Interviewer: What is the target, and where does the binder sit?

Designer: It is a helix-turn-helix transcriptional regulator from Mediterraneibacter faecis, possibly just one domain. An antibody Fv sits across several short helices and their connecting loops. Every structure and outcome here is a computer prediction, with nothing measured.

Interviewer: The target sequence is: MHPITCNEPFFNTLKKKHITQYQLINQYHVSAGQLSRMRSNTHISTHTIDMLCNILDCQIDEILCFYKSN

The starting Fv is: VH: QVQLVQSGAEVKKPGSSVKVSCKASGGSFRNNAYSWVRQAPGQGLEWMGGIVTLVNYANYAQKFQGRVTITADESTSTAYMELSSLRSEDTAVYYCARSVYTLKGKYFDVWGKGTTVTVSS VL: QSVLTQPPSVSAAPGQKVTISCSGSSSNIGDLGVSWYQQLPGTAPKLLIYDNNKRPSGIPDRFSGSKSGTSATLGITGLQTGDEADYYCGTEDSSDDDYFVFGGGTKLTVL

Predicted starting complex, target first:
């Protein structure tokens, strides 16, 4: 069994807080590469999670979710 | 028109630390991001890390993780880079630069003149 | 060795044109924008090209950038002796935590 994470909460949190991806890049300096990885639901580092939680003033469950695969 | 003014040259012994300053003028310091890039004699450019001033969040190249600390002081519009446990290989010119982020990636549009750090026994 | 590969040197006569290549991978040049920097002897780097092919204000149009696949190219036409410098490409790399990498640099000699 291999755990799976998903980045869908992150995009929902952006909608809730009225923050655009342009603002993340231009105002908060989240890189284009980090956002591309978030959109493609690939691996993200704990460093990126920490940064996003700081920027969005939120908790980790507002950035990603975890599914246990069978 | 952002200008970046760096602190003066330093001579250090192995095992010590150095802290280089980078004062920004001509823009909103808080809304900018800054990076540190070094260049050893006769060598290429090497990105060390950067800071997002608005949220006071720094990130570092893996090679420097654990030895470098990048900070910002909004009250003086100054970014700092501190490199600890210096070795002779750390002899280099240290540049600060403003980081610009776009949908395609980041680049450095304004550079300081550099700070020469010499590590000798 | 650098993640981004540039020729160590190139040369051409005044008035001619030259290209400088920068070879990377799908995790950097393939996905993300390339920037180019000029470093005149004894000076700080200066931005020439960003986002693959855009020039900041003050950079003449004889400097150009392009990208194909995982390779980027800086073009310089109408070479002048003042163009003798080291040239670096740079980009983000998304294969690891977000960071930036430079190419090894290319020394341009104007003969």
């Amino acid at each position: 069994m291999h755990p799976i994470t998903c980045n869908e909460p992150f995009f929902n949190t952006l909608k809730k807080k009225h923050i655009t991806q342009y603002q993340l890049i231009n105002q908060y300096h989240v890189s284009a590469g980090q956002l591309s990885r978030m959109r493609s639901n690939t691996h993200i580092s704990t460093h990126t999670i920490d940064m996003l939680c700081n920027i969005l003033d939120c908790q980790i469950d507002e950035i990603l979710c975890f599914y246990k695969s069978n | 028109q952002v200008q970046l003014v760096q602190s003066g040259a330093e001579v250090k012994k192995p095992g010590s630390s150095v802290k280089v300053s980078c004062k920004a003028s001509g823009g909103s310091f808080r809304n900018n991001a800054y990076s540190w890039v070094r260049q050893a004699p006769g060598q290429g450019l090497e990105w060390m890390g950067g800071i997002v001033t608005l949220v006071n969040y720094a990130n570092y190249a893996q090679k420097f993780q654990g030895r470098v600390t990048i900070t910002a002081d909004e009250s003086t519009s100054t970014a700092y880079m501190e490199l600890s446990s210096l070795r002779s290989e750390d002899t280099a010119v240290y540049y600060c630069a403003r980081s610009v982020y776009t949908l395609k990636g980041k680049y450095f549009d304004v550079w300081g003149k550099g700070t020469t750090v010499t590590v000798s026994s | 060795q650098s993640v981004l590969t540039q020729p160590p040197s190139v040369s051409a006569a005044p008035g001619q044109k030259v290209t400088i290549s920068c070879s990377g991978s799908s995790s950097n040049i393939g996905d993300l924008g390339v920037s180019w920097y000029q470093q005149l002897p004894g000076t700080a780097p200066k931005l020439l090209i960003y986002d693959n092919n855009k020039r900041p204000s003050g950079i003449p149009d004889r400097f150009s950038g392009s990208k194909s696949g995982t390779s980027a190219t800086l073009g310089i036409t109408g070479l002048q002796t003042g163009d003798e410098a080291d040239y670096y490409c740079g980009t983000e790399d998304s294969s690891d935590d977000d960071y930036f990498v430079f190419g090894g640099g290319t020394k341009l000699t104007v003969l």

How do we name positions?

Designer: H: and L: mark the binder's heavy and light chains, numbered sequentially rather than by an antibody scheme. Unprefixed residues are the target's. The parent is the best design so far.

Interviewer: What happens with valine in place of H:Ala33 and leucine in place of L:Asp97?

Designer: Predicted binding is reduced. In the parent, H:Ala33 in CDR-H1 rests against His29, while L:Asp97 in CDR-L3 hydrogen-bonds to Ser45 and Thr48. Leucine cannot make those bonds, and valine may crowd His29, but the mutant has no reliable pose to check.

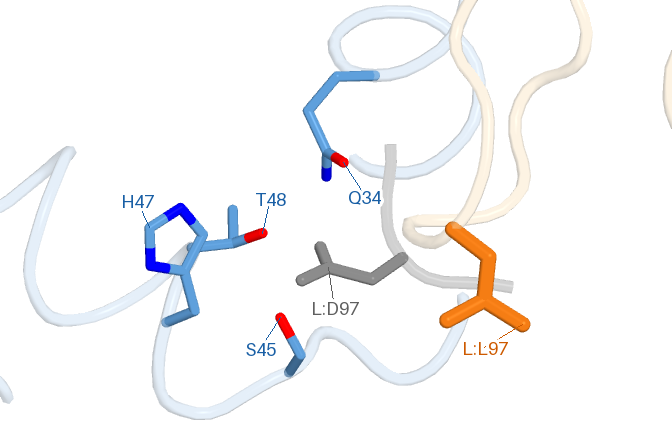
Leucine in place of L:Asp97 near Ser45 and Thr48, with the old side chain gray, the new one orange and target residues blue. Dashes in these pictures mark polar contacts in a single prediction; a bond that most other predictions lack is treated as absent in the text.

Interviewer: And lysines in place of H:Val55 and H:Tyr57, in CDR-H2?

Designer: The pair is predicted to be deleterious. H:Val55 lies against Ile55, and H:Tyr57 covers Met51 and hydrogen-bonds to His47 and Asp50. Charged lysines probably suit this partly hydrophobic patch poorly, though their placement is uncertain.

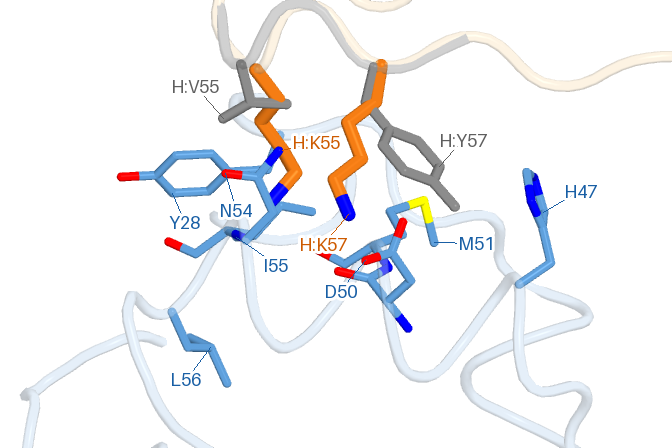
Lysines in place of H:Val55 and H:Tyr57, overlaid on the parent's pose near His47, Met51 and Ile55.

Interviewer: Tyrosine in place of H:Lys104, with threonine in place of L:Asp98?

Designer: Predicted binding is essentially unchanged. Either residue at H:104, in CDR-H3, only grazes Ala32. Threonine gives up aspartate's faint contact with Ser31 and Gln34, and H:Tyr57 stops resting on Asp50. These contacts seem to matter little, and the parent stays.

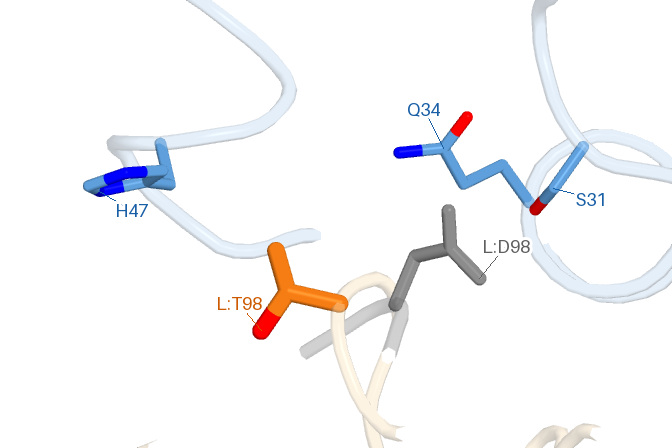
Threonine in place of L:Asp98, near Ser31 and Gln34.

Interviewer: What about arginine in place of H:Asn32 and glycine in place of L:Ser95?

Designer: This mutant is predicted to be neutral. Arginine skims His29, as asparagine does. Glycine gains a backbone hydrogen bond to Arg37, without enough benefit to replace the parent.

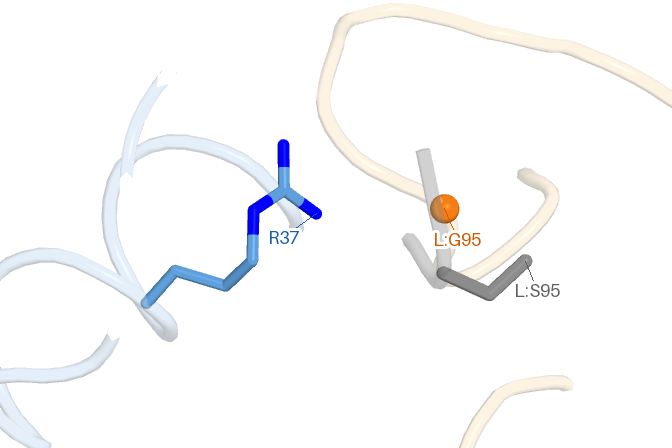
Glycine in place of L:Ser95, beside Arg37.

Interviewer: Isoleucine in place of H:Val55, and asparagine in place of L:Ser94?

Designer: Predicted affinity increases, and both edits carry forward. Valine contacts only Ile55, whereas the larger isoleucine also reaches Tyr28 and Met51. In CDR-L3, asparagine keeps serine's contact with Gly33 and backbone bond to Arg37. Fuller hydrophobic packing is the likely reason, though neither edit is tested alone.

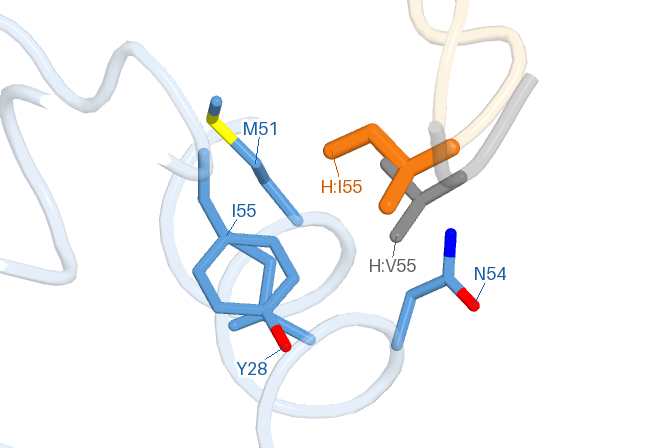
Isoleucine in place of H:Val55, among Tyr28, Met51 and Ile55.

Interviewer: How about glutamates in place of L:Asp31 and L:Asp96?

Designer: Together they are predicted to strengthen binding, giving a new parent. At L:31 in CDR-L1, a glancing contact with Ser36 becomes a hydrogen bond, plausibly because glutamate reaches one carbon farther. L:96 still only brushes Arg37, but L:Asn94 gains another hydrogen bond to that arginine.

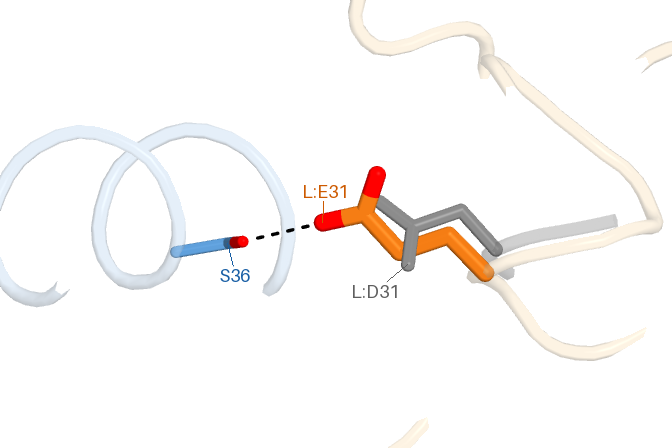
Glutamate in place of L:Asp31, beside Ser36.

Interviewer: Leucine in place of H:Gly105, plus arginine in place of L:Asp98?

Designer: Predicted binding is sharply reduced. In the parent, H:Gly105 in CDR-H3 sits near Ala32, and L:Asp98 now rests against Ser31. Added bulk or the reversed charge could be responsible; no dependable pose emerges to distinguish them.

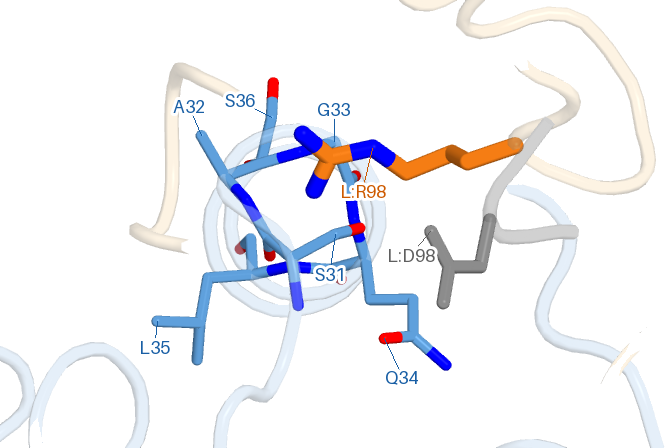
Arginine in place of L:Asp98, overlaid on the parent's pose near Ser31 and Gln34.

Interviewer: Isoleucines in place of H:Asn59 and L:Glu96?

Designer: They are predicted to weaken binding greatly. The parent's H:Asn59, in CDR-H2, hydrogen-bonds to His47, and L:Glu96 lies at the edge of Arg37. Hydrophobic, branched side chains may suit these polar surroundings badly, but the model cannot settle on a complex.

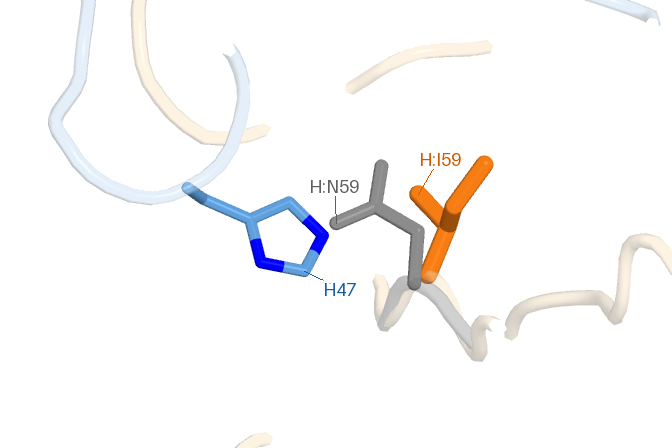
Isoleucine in place of H:Asn59, overlaid on the parent's pose beside His47.

Interviewer: What does arginine in place of L:Asn94 do alone?

Designer: It is predicted to be beneficial, and it is kept. Asparagine contacts Gly33 and Arg37. Arginine preserves the Gly33 contact and the backbone bond to Arg37, lies along Arg37, and hydrogen-bonds to Ser36, Ser40 and Thr42. Its length and hydrogen-bond donors apparently suit that cluster of hydroxyls. Nearby, L:Leu32 gains contact with Gly33, and L:Asp97 bonds to the Ser45 backbone.

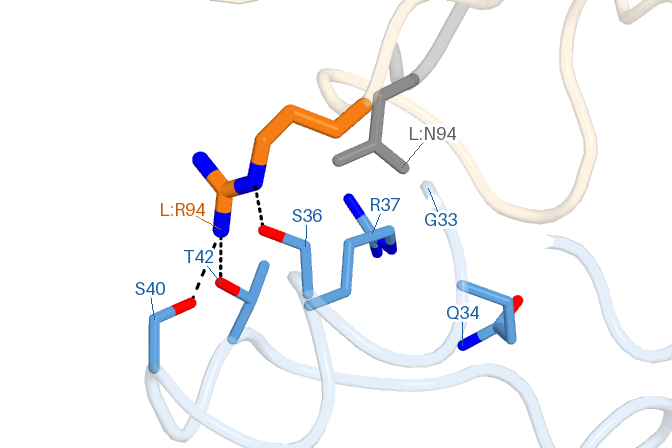
Arginine in place of L:Asn94, with Ser36, Arg37, Ser40 and Thr42.

Interviewer: Tyrosine in place of H:Lys106, and glutamate in place of L:Asp97?

Designer: Predicted binding is improved, so both join the parent. Tyrosine settles against Ser31, where the CDR-H3 lysine has no lasting contact. Glutamate keeps aspartate's hydrogen bonds to Gln34, Ser45 and Thr48, and trades its salt bridge with Arg37 for packing against Arg37 and Ile44. Either edit could supply the gain.

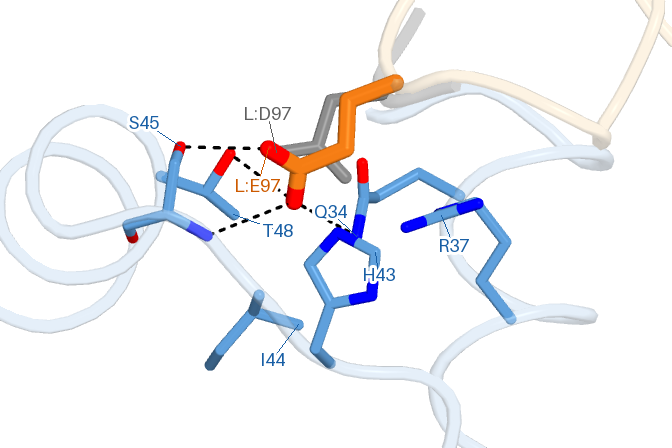
Glutamate in place of L:Asp97, among Gln34, Arg37, Ile44, Ser45 and Thr48.

Interviewer: Phenylalanine in place of H:Tyr101, with serine in place of L:Glu97?

Designer: Predicted affinity decreases steeply. Phenylalanine keeps tyrosine's contacts from CDR-H3 to His29 and Ser31, but serine loses all of glutamate's. The bonds from H:Asn59 to His47 and L:Ser95 to Arg37 also disappear. The short, uncharged serine is the likelier cause.

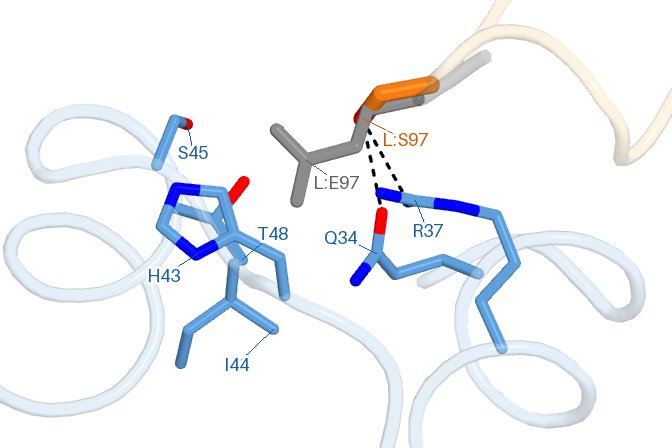
Serine in place of L:Glu97, near Gln34, Ser45 and Thr48.

Interviewer: And histidine in place of H:Tyr101, by itself?

Designer: Predicted binding stays about level, so tyrosine remains. Histidine holds the same contacts with His29 and Ser31 and adds a hydrogen bond to the His29 backbone. Either ring seems to serve.

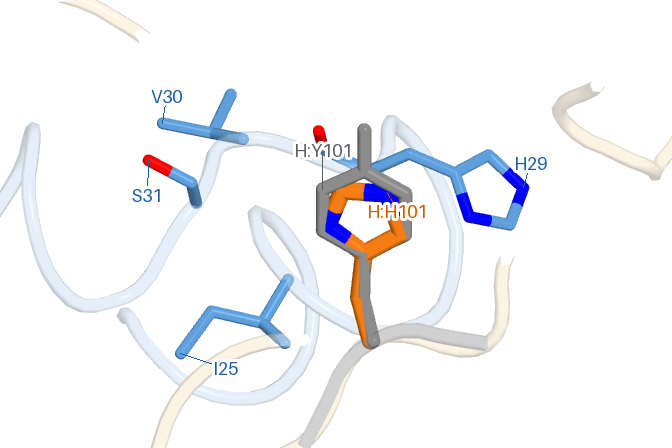
Histidine in place of H:Tyr101, beside His29 and Ser31.

Interviewer: Phenylalanine in place of H:Gly105, and threonine in place of L:Ser95?

Designer: This mutant is predicted to be strongly deleterious, and has no trustworthy pose. The parent's glycine is close to Ala32, and its serine makes a backbone bond to Arg37. Both mutants that enlarge H:105 fare badly, suggesting limited room or a need for glycine's flexibility, although each carries a second edit.

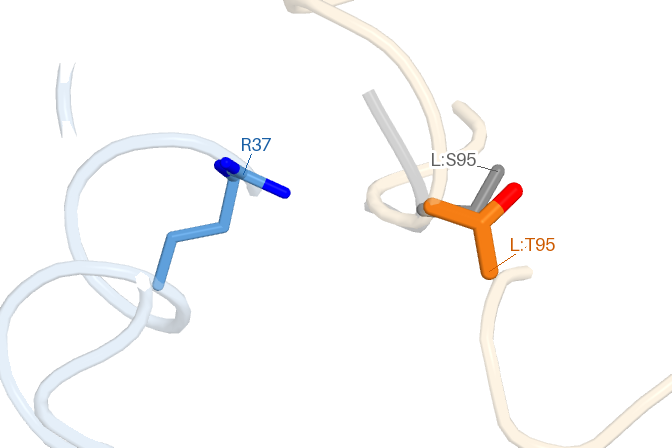
Threonine in place of L:Ser95, overlaid on the parent's pose beside Arg37.

Interviewer: Proline in place of H:Thr53, and aspartate in place of H:Leu103?

Designer: Predicted affinity increases, and this becomes the parent. The edited residues' contacts don't explain it: H:53 in CDR-H2 has no steady contact either way, and in CDR-H3 aspartate only skims Ile25 and Ala32, where leucine presses against Ile25. Elsewhere, H:Ile55 gains a backbone bond to Asn54 and H:Tyr101 reaches Val30, while H:Asn59 loses its bond to His47. The loops may be settling differently.

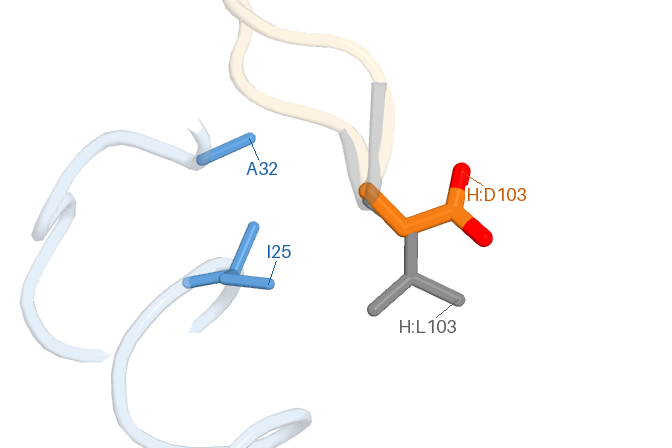
Aspartate in place of H:Leu103, near Ile25 and Ala32.

Interviewer: Glutamate in place of H:Asp103, with lysine in place of L:Glu96?

Designer: The pair is predicted to be neutral and is not kept. Glutamate adds a faint contact with Tyr22 to those with Ile25 and Ala32. Lysine brushes Arg37 just as glutamate does, suggesting that charge at L:96 matters little.

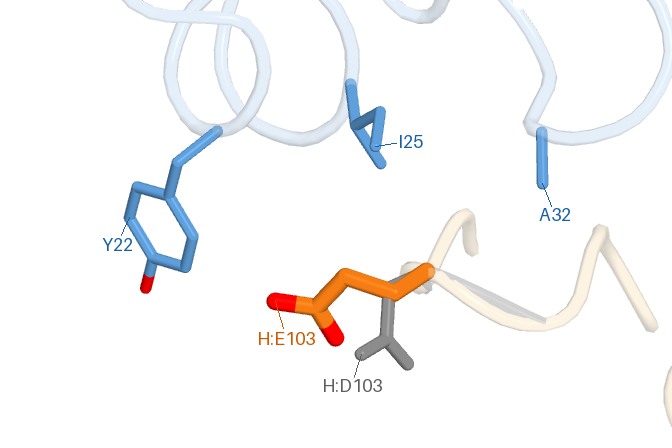
Glutamate in place of H:Asp103, near Tyr22, Ile25 and Ala32.

Interviewer: Proline in place of H:Ile55, and arginine in place of L:Glu31?

Designer: Predicted binding is heavily reduced, leaving no convincing pose. Proline could disturb isoleucine's packing against Tyr28, Met51 and Ile55 and its backbone bond to Asn54. Arginine may forfeit glutamate's bond to Ser36.

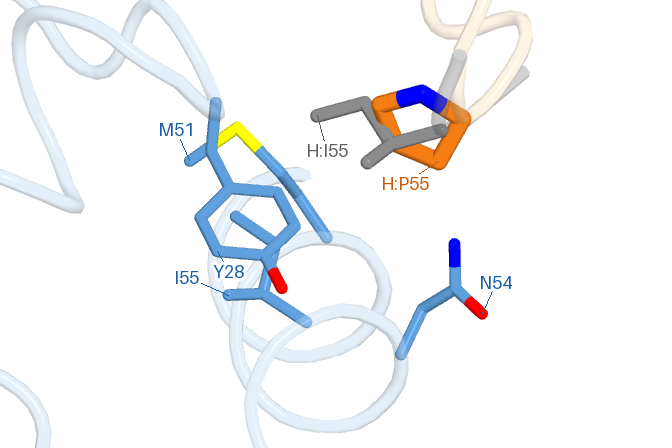
Proline in place of H:Ile55, overlaid on the parent's pose near Tyr28, Met51, Asn54 and Ile55.

Interviewer: Which design is best overall?

Designer: The current parent, carrying H:Pro53, H:Ile55, H:Asp103, H:Tyr106, L:Glu31, L:Arg94, L:Glu96 and L:Glu97. Its modelled interface is confident, and its predicted binding is far better than the start's.

Its sequence is: VH: QVQLVQSGAEVKKPGSSVKVSCKASGGSFRNNAYSWVRQAPGQGLEWMGGIVPLINYANYAQKFQGRVTITADESTSTAYMELSSLRSEDTAVYYCARSVYTDKGYYFDVWGKGTTVTVSS VL: QSVLTQPPSVSAAPGQKVTISCSGSSSNIGELGVSWYQQLPGTAPKLLIYDNNKRPSGIPDRFSGSKSGTSATLGITGLQTGDEADYYCGTEDRSEEDYFVFGGGTKLTVL

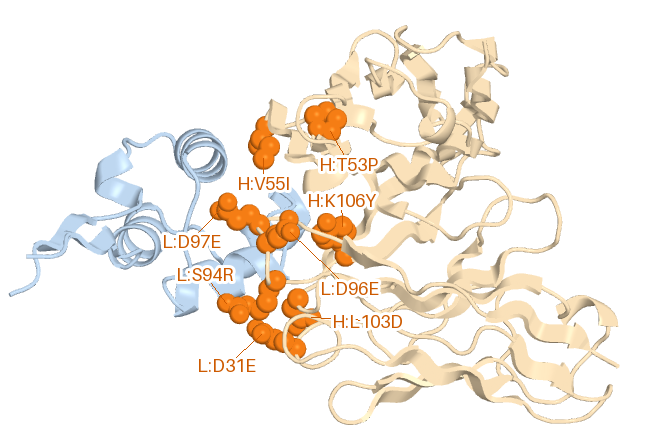
The final complex, with the target pale blue, the binder pale orange and side chains that differ from the start as orange spheres.

Interviewer: So what does this target want?

Designer: From the heavy chain, the predictions favor packing: isoleucine at H:55 against Tyr28, Met51 and Ile55, tyrosine at H:57 over His47 and Met51, and rings at H:101 and H:106 along the His29 to Ser31 loop. H:Ala33, H:Val52 and H:Leu54 complete the cover of Tyr28 and His29.

From the light chain, they favor long polar side chains: arginine at L:94 for Ser36, Ser40 and Thr42, glutamate at L:31 for Ser36, and an acid at L:97 for Ser45 and Thr48. L:Glu92 bonds to Ser31 throughout the change from start to final design, though it is never edited. Only L:Arg94's benefit is isolated.

With the caution that these come from paired edits, the predictions argue against removing the acid at L:97, putting lysine or proline into the hydrophobic CDR-H2 contact, enlarging H:Gly105, or placing isoleucines at H:59 and L:96.